# Side-chain preferences of a nanobody against the Act acyl carrier protein

The site addressed here, on the Act minimal PKS acyl carrier protein from Actinomycetes, mixes exposed hydrophobic side chains with acidic ones on a small, largely helical surface. A binder must cover the nonpolar parts without leaving nearby carboxylates buried and unpaired. All structures and all shifts in binding described here come from computation, and none has been checked by experiment.

Target sequence: MPAQRLTIDDLRRILAEVAGEPDSIDATNGVDTELADLGYDSVAVLAAIGKIECDYGIKVDEEGLLTATTLSDVVNLVNRH

Starting nanobody (VHH): QVQLQESGGGLVQPGGSLRLSCSASGSLLNFYLAGWYRQALGKQRELVANIYLTGSANYIDSVKGRFTISRDNAKNMVYLQMNSLKPEDTAVYFCNAETGLGVRRSERGEYWGQGTQVTVSS

Structure prediction before any mutation:
Amino acid sequence: MPAQRLTIDDLRRILAEVAGEPDSIDATNGVDTELADLGYDSVAVLAAIGKIECDYGIKVDEEGLLTATTLSDVVNLVNRH
Amino acid sequence: QVQLQESGGGLVQPGGSLRLSCSASGSLLNFYLAGWYRQALGKQRELVANIYLTGSANYIDSVKGRFTISRDNAKNMVYLQMNSLKPEDTAVYFCNAETGLGVRRSERGEYWGQGTQVTVSS
């Protein structure tokens, strides 16, 4: 598969860039980590999504984002396309 | 505790317009999806329009081109502009909002207003 897939570490870095460092440093366990527990609100997450959409040339499924709670949820939605 | 309160309903003639407003008691930024539903007498509640935090909106076919949903996140308001109203639009209209994105799974919820009556009659 191409190396064009977003990783959890990629999302962590993008969130830090657009919204600042997380409240927790446990980014390597992002599969189970909720965005809210890292201190990221809806505005921060949408800013990161916007940057990803711009940089990767994709559109993330807004309906899918309704139920997304974790870093992994967002990564999986991005990588579906 | 979040509360939603609708206003702007009333009696209007066919072809007329109404603007519904929905005020959220908390930050509308906590609601990834907000929308309007309606329930006519003797019928099930149906979606009319919804709008994501990004501003993307969806409409059922019967209202496309006549209704416009919008949200003002800074004022914690959701609006439904209803133009070219028809008798078929007569219903109680309910504001709805769903949390998501940046809200913990344990704190997620769906919230409803009490409804506002819209009556389109000559």

Residues are numbered sequentially along each chain, not by an antibody scheme. In the starting model, the binder's CDR1 lies over target V43, L65 and L66, and CDR2 meets target L46, E62 and E63. CDR3 reaches from target S42 and V45 to E34, D37 and T69. Each step makes one or two swaps in the binder and is compared with the current lead, initially the starting nanobody.

## 1. F31L/L101P

F31L/L101P is predicted to strengthen binding and becomes the current lead. Position 31 in CDR1 makes no lasting target contact with either side chain. In CDR3, P101 keeps leucine's contacts with target V45 and L65 and its hydrogen bond to S42, and adds a backbone-to-backbone bond with S42. It gives up target L46, which binder Y32 now covers. Proline may hold the loop in a suitable shape, although this step cannot separate the two swaps.

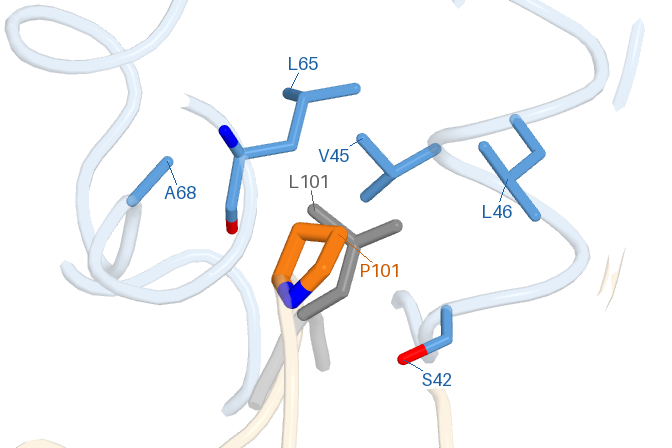
L101P near target S42, V45, L46 and L65, with the old side chain gray, the new one orange and target residues blue. In every panel, a dashed line is a polar contact in that particular model; only those that persist from model to model count as bonds in the text.

## 2. L33A/G102A

For L33A/G102A the predicted effect is negative, and the lead stands. Shortening L33 in CDR1 nearly removes its contact with target L66. In CDR3, A102 meets target L35 and D41 and bonds to the A68 backbone, where glycine only grazed the surface, but binder P101 loses its backbone-to-backbone bond with target S42. Either poorer cover of L66 or a displaced loop could outweigh the new contacts.

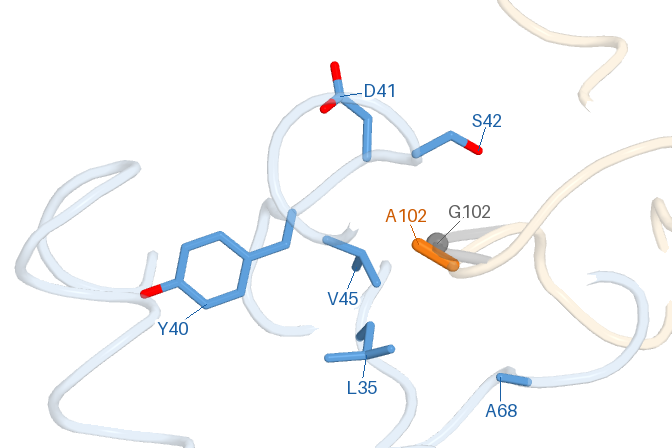
G102A among target L35, D41, S42 and A68.

## 3. L33Y/R104Y

L33Y/R104Y is strongly disfavored by the calculation and is dropped. Y33 no longer rests against target L66, nor does binder E98. In CDR3, Y104 lies along target E34, A36 and D37, but exchanges arginine's salt bridge to D37 for a hydrogen bond. Binder S56 and R105 also lose hydrogen bonds to target E62 and E34, respectively. The losses are widespread and cannot be assigned to one tyrosine.

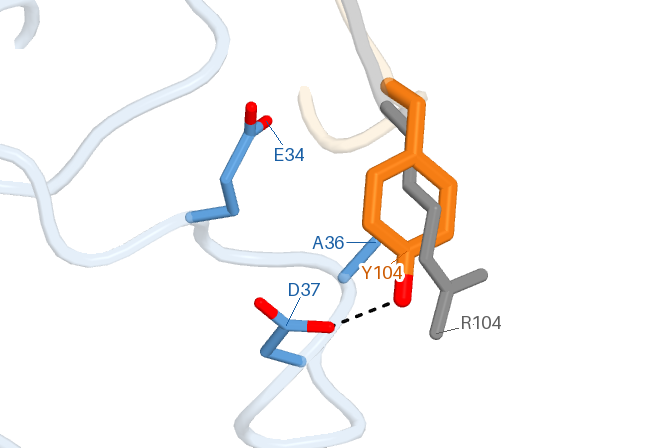
R104Y beside target E34, A36 and D37.

## 4. E98K

E98K is expected to enhance affinity and is carried forward. This CDR3 position touches target L66 both before and after the swap, and no salt bridge appears, so direct contacts do not explain the gain. A plausible cause is longer-range electrostatics, since a positive charge replaces a negative one near an acidic target.

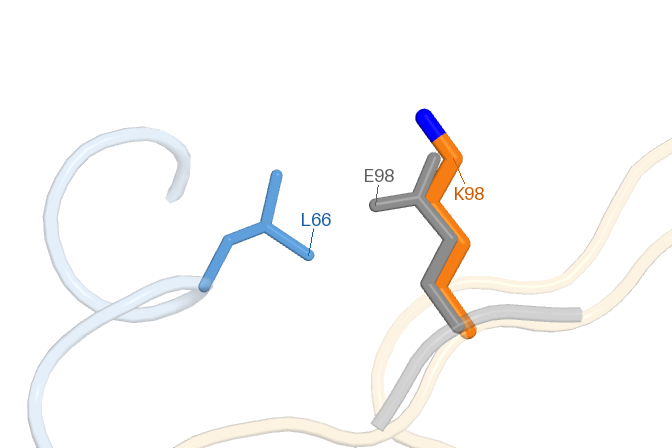
E98K next to target L66.

## 5. R104E/R105S

R104E/R105S is predicted to weaken binding sharply, so both CDR3 arginines stay. R104 had formed a salt bridge with target D37, while R105 had paired with target E34 and hydrogen-bonded to T69. The replacements keep none of these interactions, and binder Y32 and R108 lose bonds to the target backbone. Removing both positive charges and placing a carboxylate near the target's own probably makes this patch repulsive.

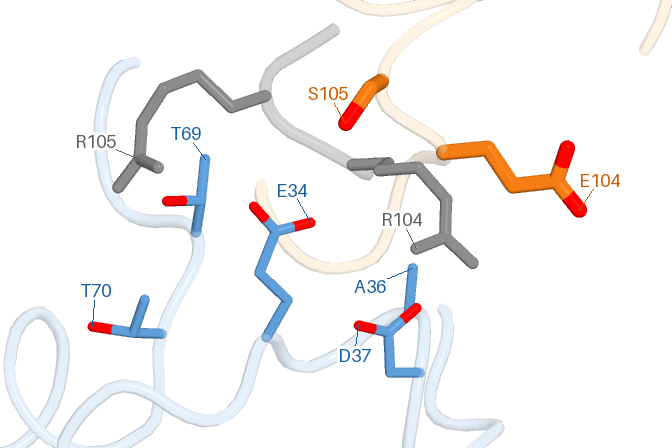
R104E/R105S facing target E34, A36, D37 and T69.

## 6. P101L

P101L has a large negative predicted effect, and proline is retained. Leucine regains target L46, but the backbone-to-backbone bond with target S42 disappears and binder Y32 loses its own L46 contact. New hydrogen bonds from binder L29 and R108 do not compensate. With L31 still present, this reversal isolates a benefit of proline over leucine, perhaps because the smaller residue lets the loop sit closer.

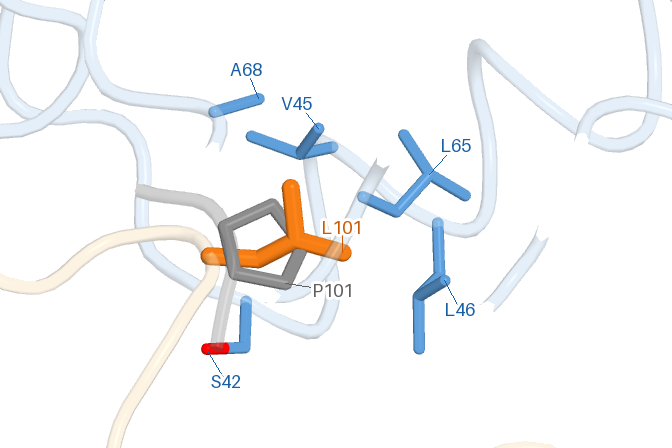
P101L with target S42, V45, L46 and L65.

## 7. R104K/R105Y

R104K/R105Y is expected to reduce affinity and is not adopted. K104 reproduces arginine's contact with target A36 and its salt bridge to D37. Y105 keeps the backbone hydrogen bond to target E34, which needs no particular side chain, but loses the E34 salt bridge and the bond to target T69. The contacts point to position 105 as the likelier source of the penalty.

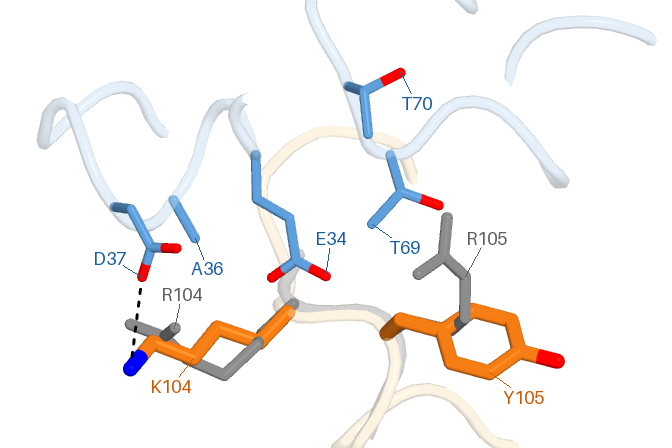
R104K/R105Y opposite target E34, D37 and T69.

## 8. L29Y

L29Y leaves predicted binding essentially unchanged, and the lead keeps leucine. Both side chains at this CDR1 position lean against target V43. The larger ring and its hydroxyl find no further partner, suggesting spare room but little to gain from filling it.

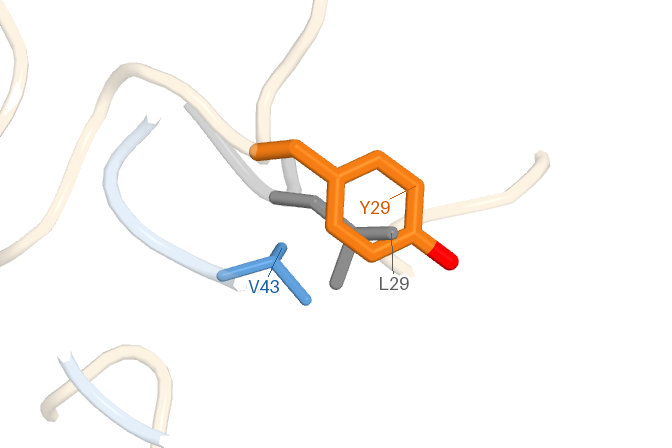
L29Y against target V43.

## 9. L33M/T99S

The calculation disfavors L33M/T99S, and neither swap is kept. M33 still contacts target L66, and position 99 in CDR3 only brushes that residue as either threonine or serine. Binder R105 even gains a salt bridge to target D73, while R108 changes backbone partners. These contacts do not account for the loss, though replacing branched side chains with more flexible or smaller ones may loosen the fit.

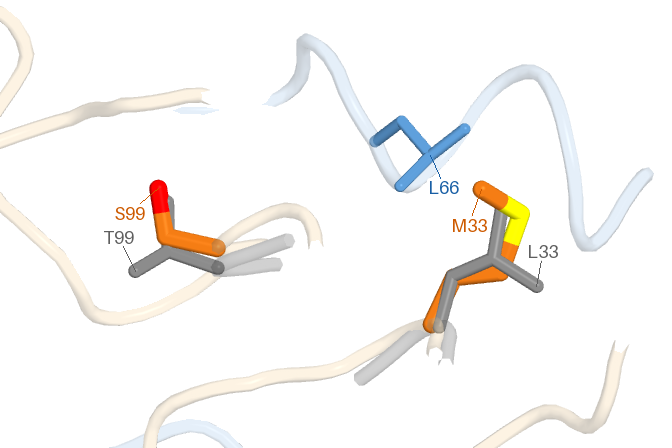
L33M/T99S around target L66.

## 10. R105Y

R105Y is predicted to weaken binding, so arginine remains. As in step 7, the backbone bond to target E34 survives, while the E34 salt bridge and the hydrogen bond to target T69 are lost. The swap is thus sufficient for a penalty without R104K. Arginine probably suits this spot because it is both positively charged and able to donate hydrogen bonds in several directions.

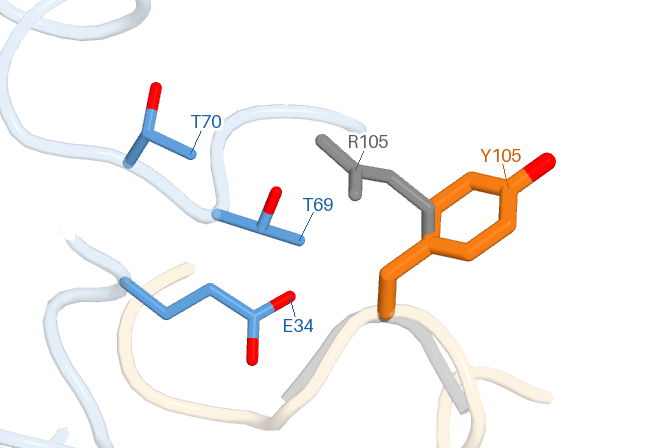
R105Y near target E34, T69 and T70.

## 11. P101V/R104S

For P101V/R104S the predicted effect is neutral, and the lead is unchanged. V101 retains target V45, L65 and a hydrogen bond to S42, adds contact with A68, and forms its backbone-to-backbone bond with L65 instead of S42. S104 loses the salt bridge to target D37. Either both swaps are tolerated or a gain from one offsets a loss from the other. In this combination, neither proline nor that salt bridge appears indispensable.

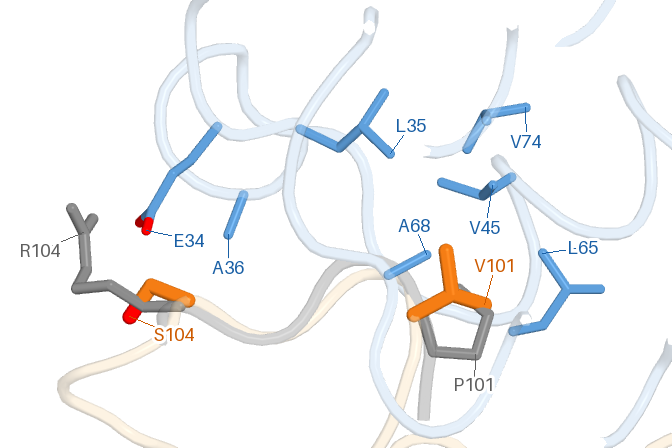
P101V/R104S with target E34, A36, V45, L65 and A68.

## 12. Y52K

Y52K is expected to leave affinity about the same and is not carried forward. In CDR2, tyrosine's contacts with target E62 and E63 give way to a salt bridge with E62. CDR1 also adjusts: binder N30 gains hydrogen bonds to target S42, while binder Y32 and L33 lose target L65 and L66, respectively. The polar gains seem to balance the lost hydrophobic contact.

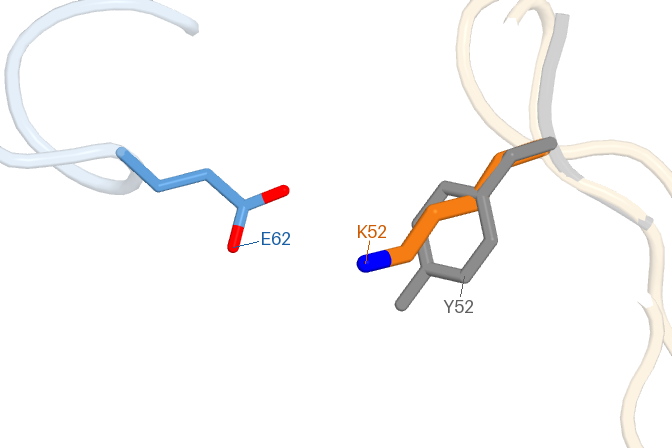
Y52K at target E62, with the old binder laid onto the new pose.

## 13. Y32F/Y52L

Y32F/Y52L is disfavored by the calculation, and both tyrosines stay. F32 preserves the ring contacts with target L46, E62, L65 and L66 but lacks the hydroxyl that bonded to the E62 backbone. L52 touches target E63 but not E62. Binder S56 also loses its bond to target E62, and binder P101 its bonds to target S42. Leaving E62 short of partners is a plausible cost, although neither swap is isolated.

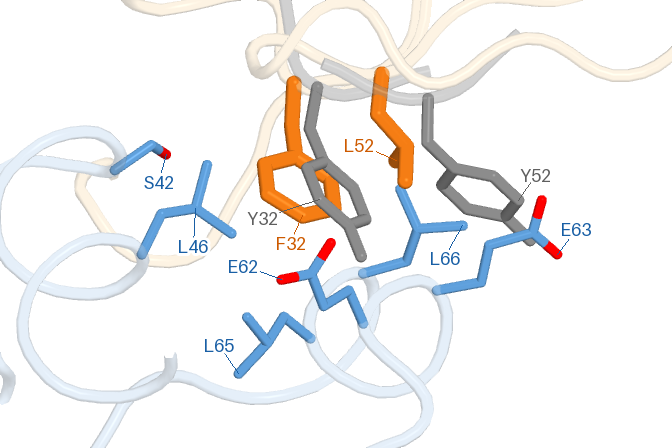
Y32F/Y52L near target L46, E62, E63, L65 and L66.

## 14. L29I

Predicted binding is about the same with L29I, so the lead stands. Isoleucine contacts target V43 as leucine does, and binder P101 makes an added contact with target S42. Together with L29Y, this suggests that V43 accepts hydrophobic partners of varied shape.

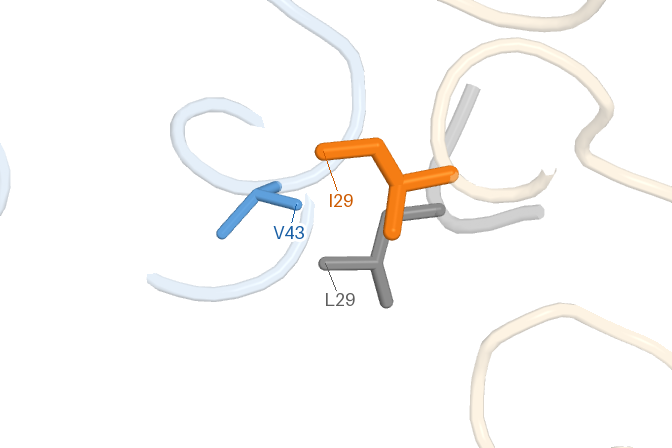
L29I beside target V43.

## 15. A34V/G109A

A34V/G109A is favored by the calculation and becomes the current lead. Neither binder position 34 in CDR1 nor 109 in CDR3 makes a persistent target contact, before or after, so the interface offers no direct explanation. Valine might fill space within the nanobody and alanine might stiffen CDR3, but their separate contributions are unknown.

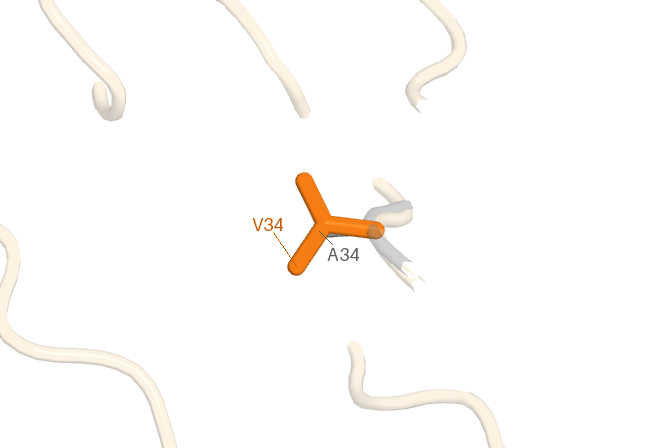
A34V in the binder, with no target residue close enough to be drawn.

## 16. P101L

In the new lead, P101L is expected to reduce affinity greatly and is rejected. As in step 6, leucine reaches target L46 at the expense of the backbone-to-backbone bond with S42. This time binder Y32 loses side-chain contact with target E62, while binder T54 gains it. Given that valine was tolerated alongside R104S, leucine's extra length is a likelier problem than the absence of a proline ring.

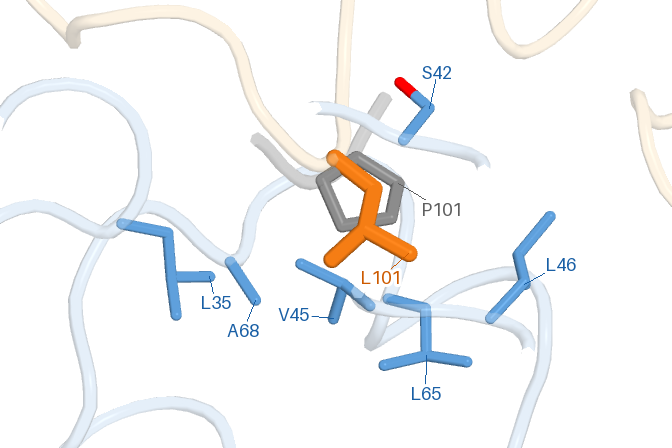
P101L amid target S42, V45, L46 and L65.

## 17. Y52H

The predicted effect of Y52H is negative, and tyrosine is kept. Histidine still touches target E62 but loses E63, and a new backbone bond between binder G102 and target A68 does not make up the difference. Position 52 may need either tyrosine's broad cover of both glutamates or a salt bridge like lysine's, and neither histidine nor leucine supplies one of these.

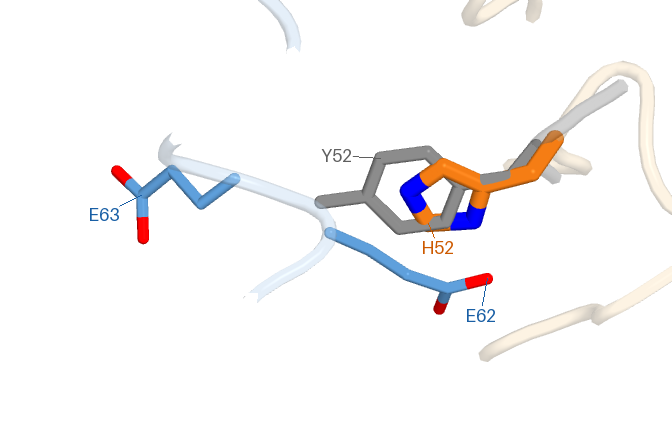
Y52H facing target E62 and E63.

## 18. T54Q

T54Q makes no appreciable difference to predicted binding and is not adopted. Glutamine preserves this CDR2 position's contact with target L46 and its hydrogen bond to E62, and also lies against E62. Either neutral polar side chain seems adequate at this boundary between hydrophobic and acidic surface.

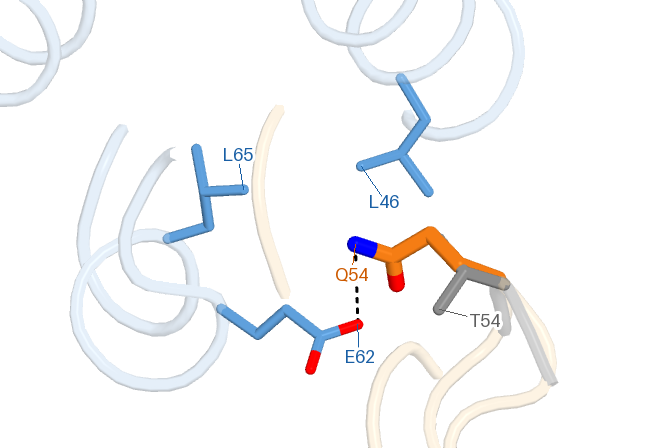
T54Q near target L46, E62 and L65.

## Final design

The best design is the lead from step 15, carrying F31L/A34V/E98K/L101P/G109A. It is predicted to bind far more strongly than the starting nanobody, and its interface is modelled with confidence.

Final sequence: QVQLQESGGGLVQPGGSLRLSCSASGSLLNLYLVGWYRQALGKQRELVANIYLTGSANYIDSVKGRFTISRDNAKNMVYLQMNSLKPEDTAVYFCNAKTGPGVRRSERAEYWGQGTQVTVSS

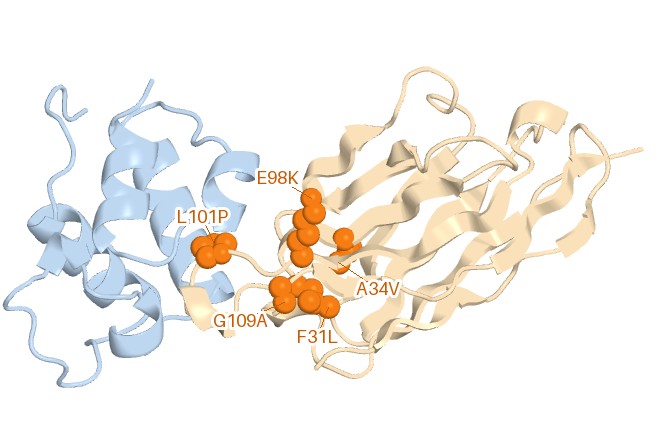
The final complex, with the target pale blue, the binder pale orange and the side chains that differ from the start as orange spheres.

## What the predictions favor against this target

At the hydrophobic patch, the predictions favor a compact residue at binder position 101, touching target V45 and L65 while its backbone bonds to S42. Proline is best supported, valine is possible in combination, and leucine should be avoided. Binder Y32 spans target L46, L65 and L66 and bonds to the E62 backbone, while binder L33 covers target L66. Every replacement of these two fared worse, though always alongside a second swap.

At the acidic borders, the calculation favors arginine at binder position 105 for target E34 and T69, and lysine over glutamate at binder position 98. Binder R104 pairs with target E34 and D37 in the final model but appears more replaceable, although losing both arginines is strongly disfavored. Target E62 is served by tyrosine or lysine at binder position 52, rather than histidine or leucine, together with hydrogen bonds from binder T54 and S56.

Binder positions 29 and 54 tolerate the alternatives tried, and A34V/G109A is favored as a pair despite lying outside the interface. The changes to avoid are those that uncover the hydrophobic patch, crowd the CDR3 backbone or strip positive charge from position 105, even when they add contacts elsewhere.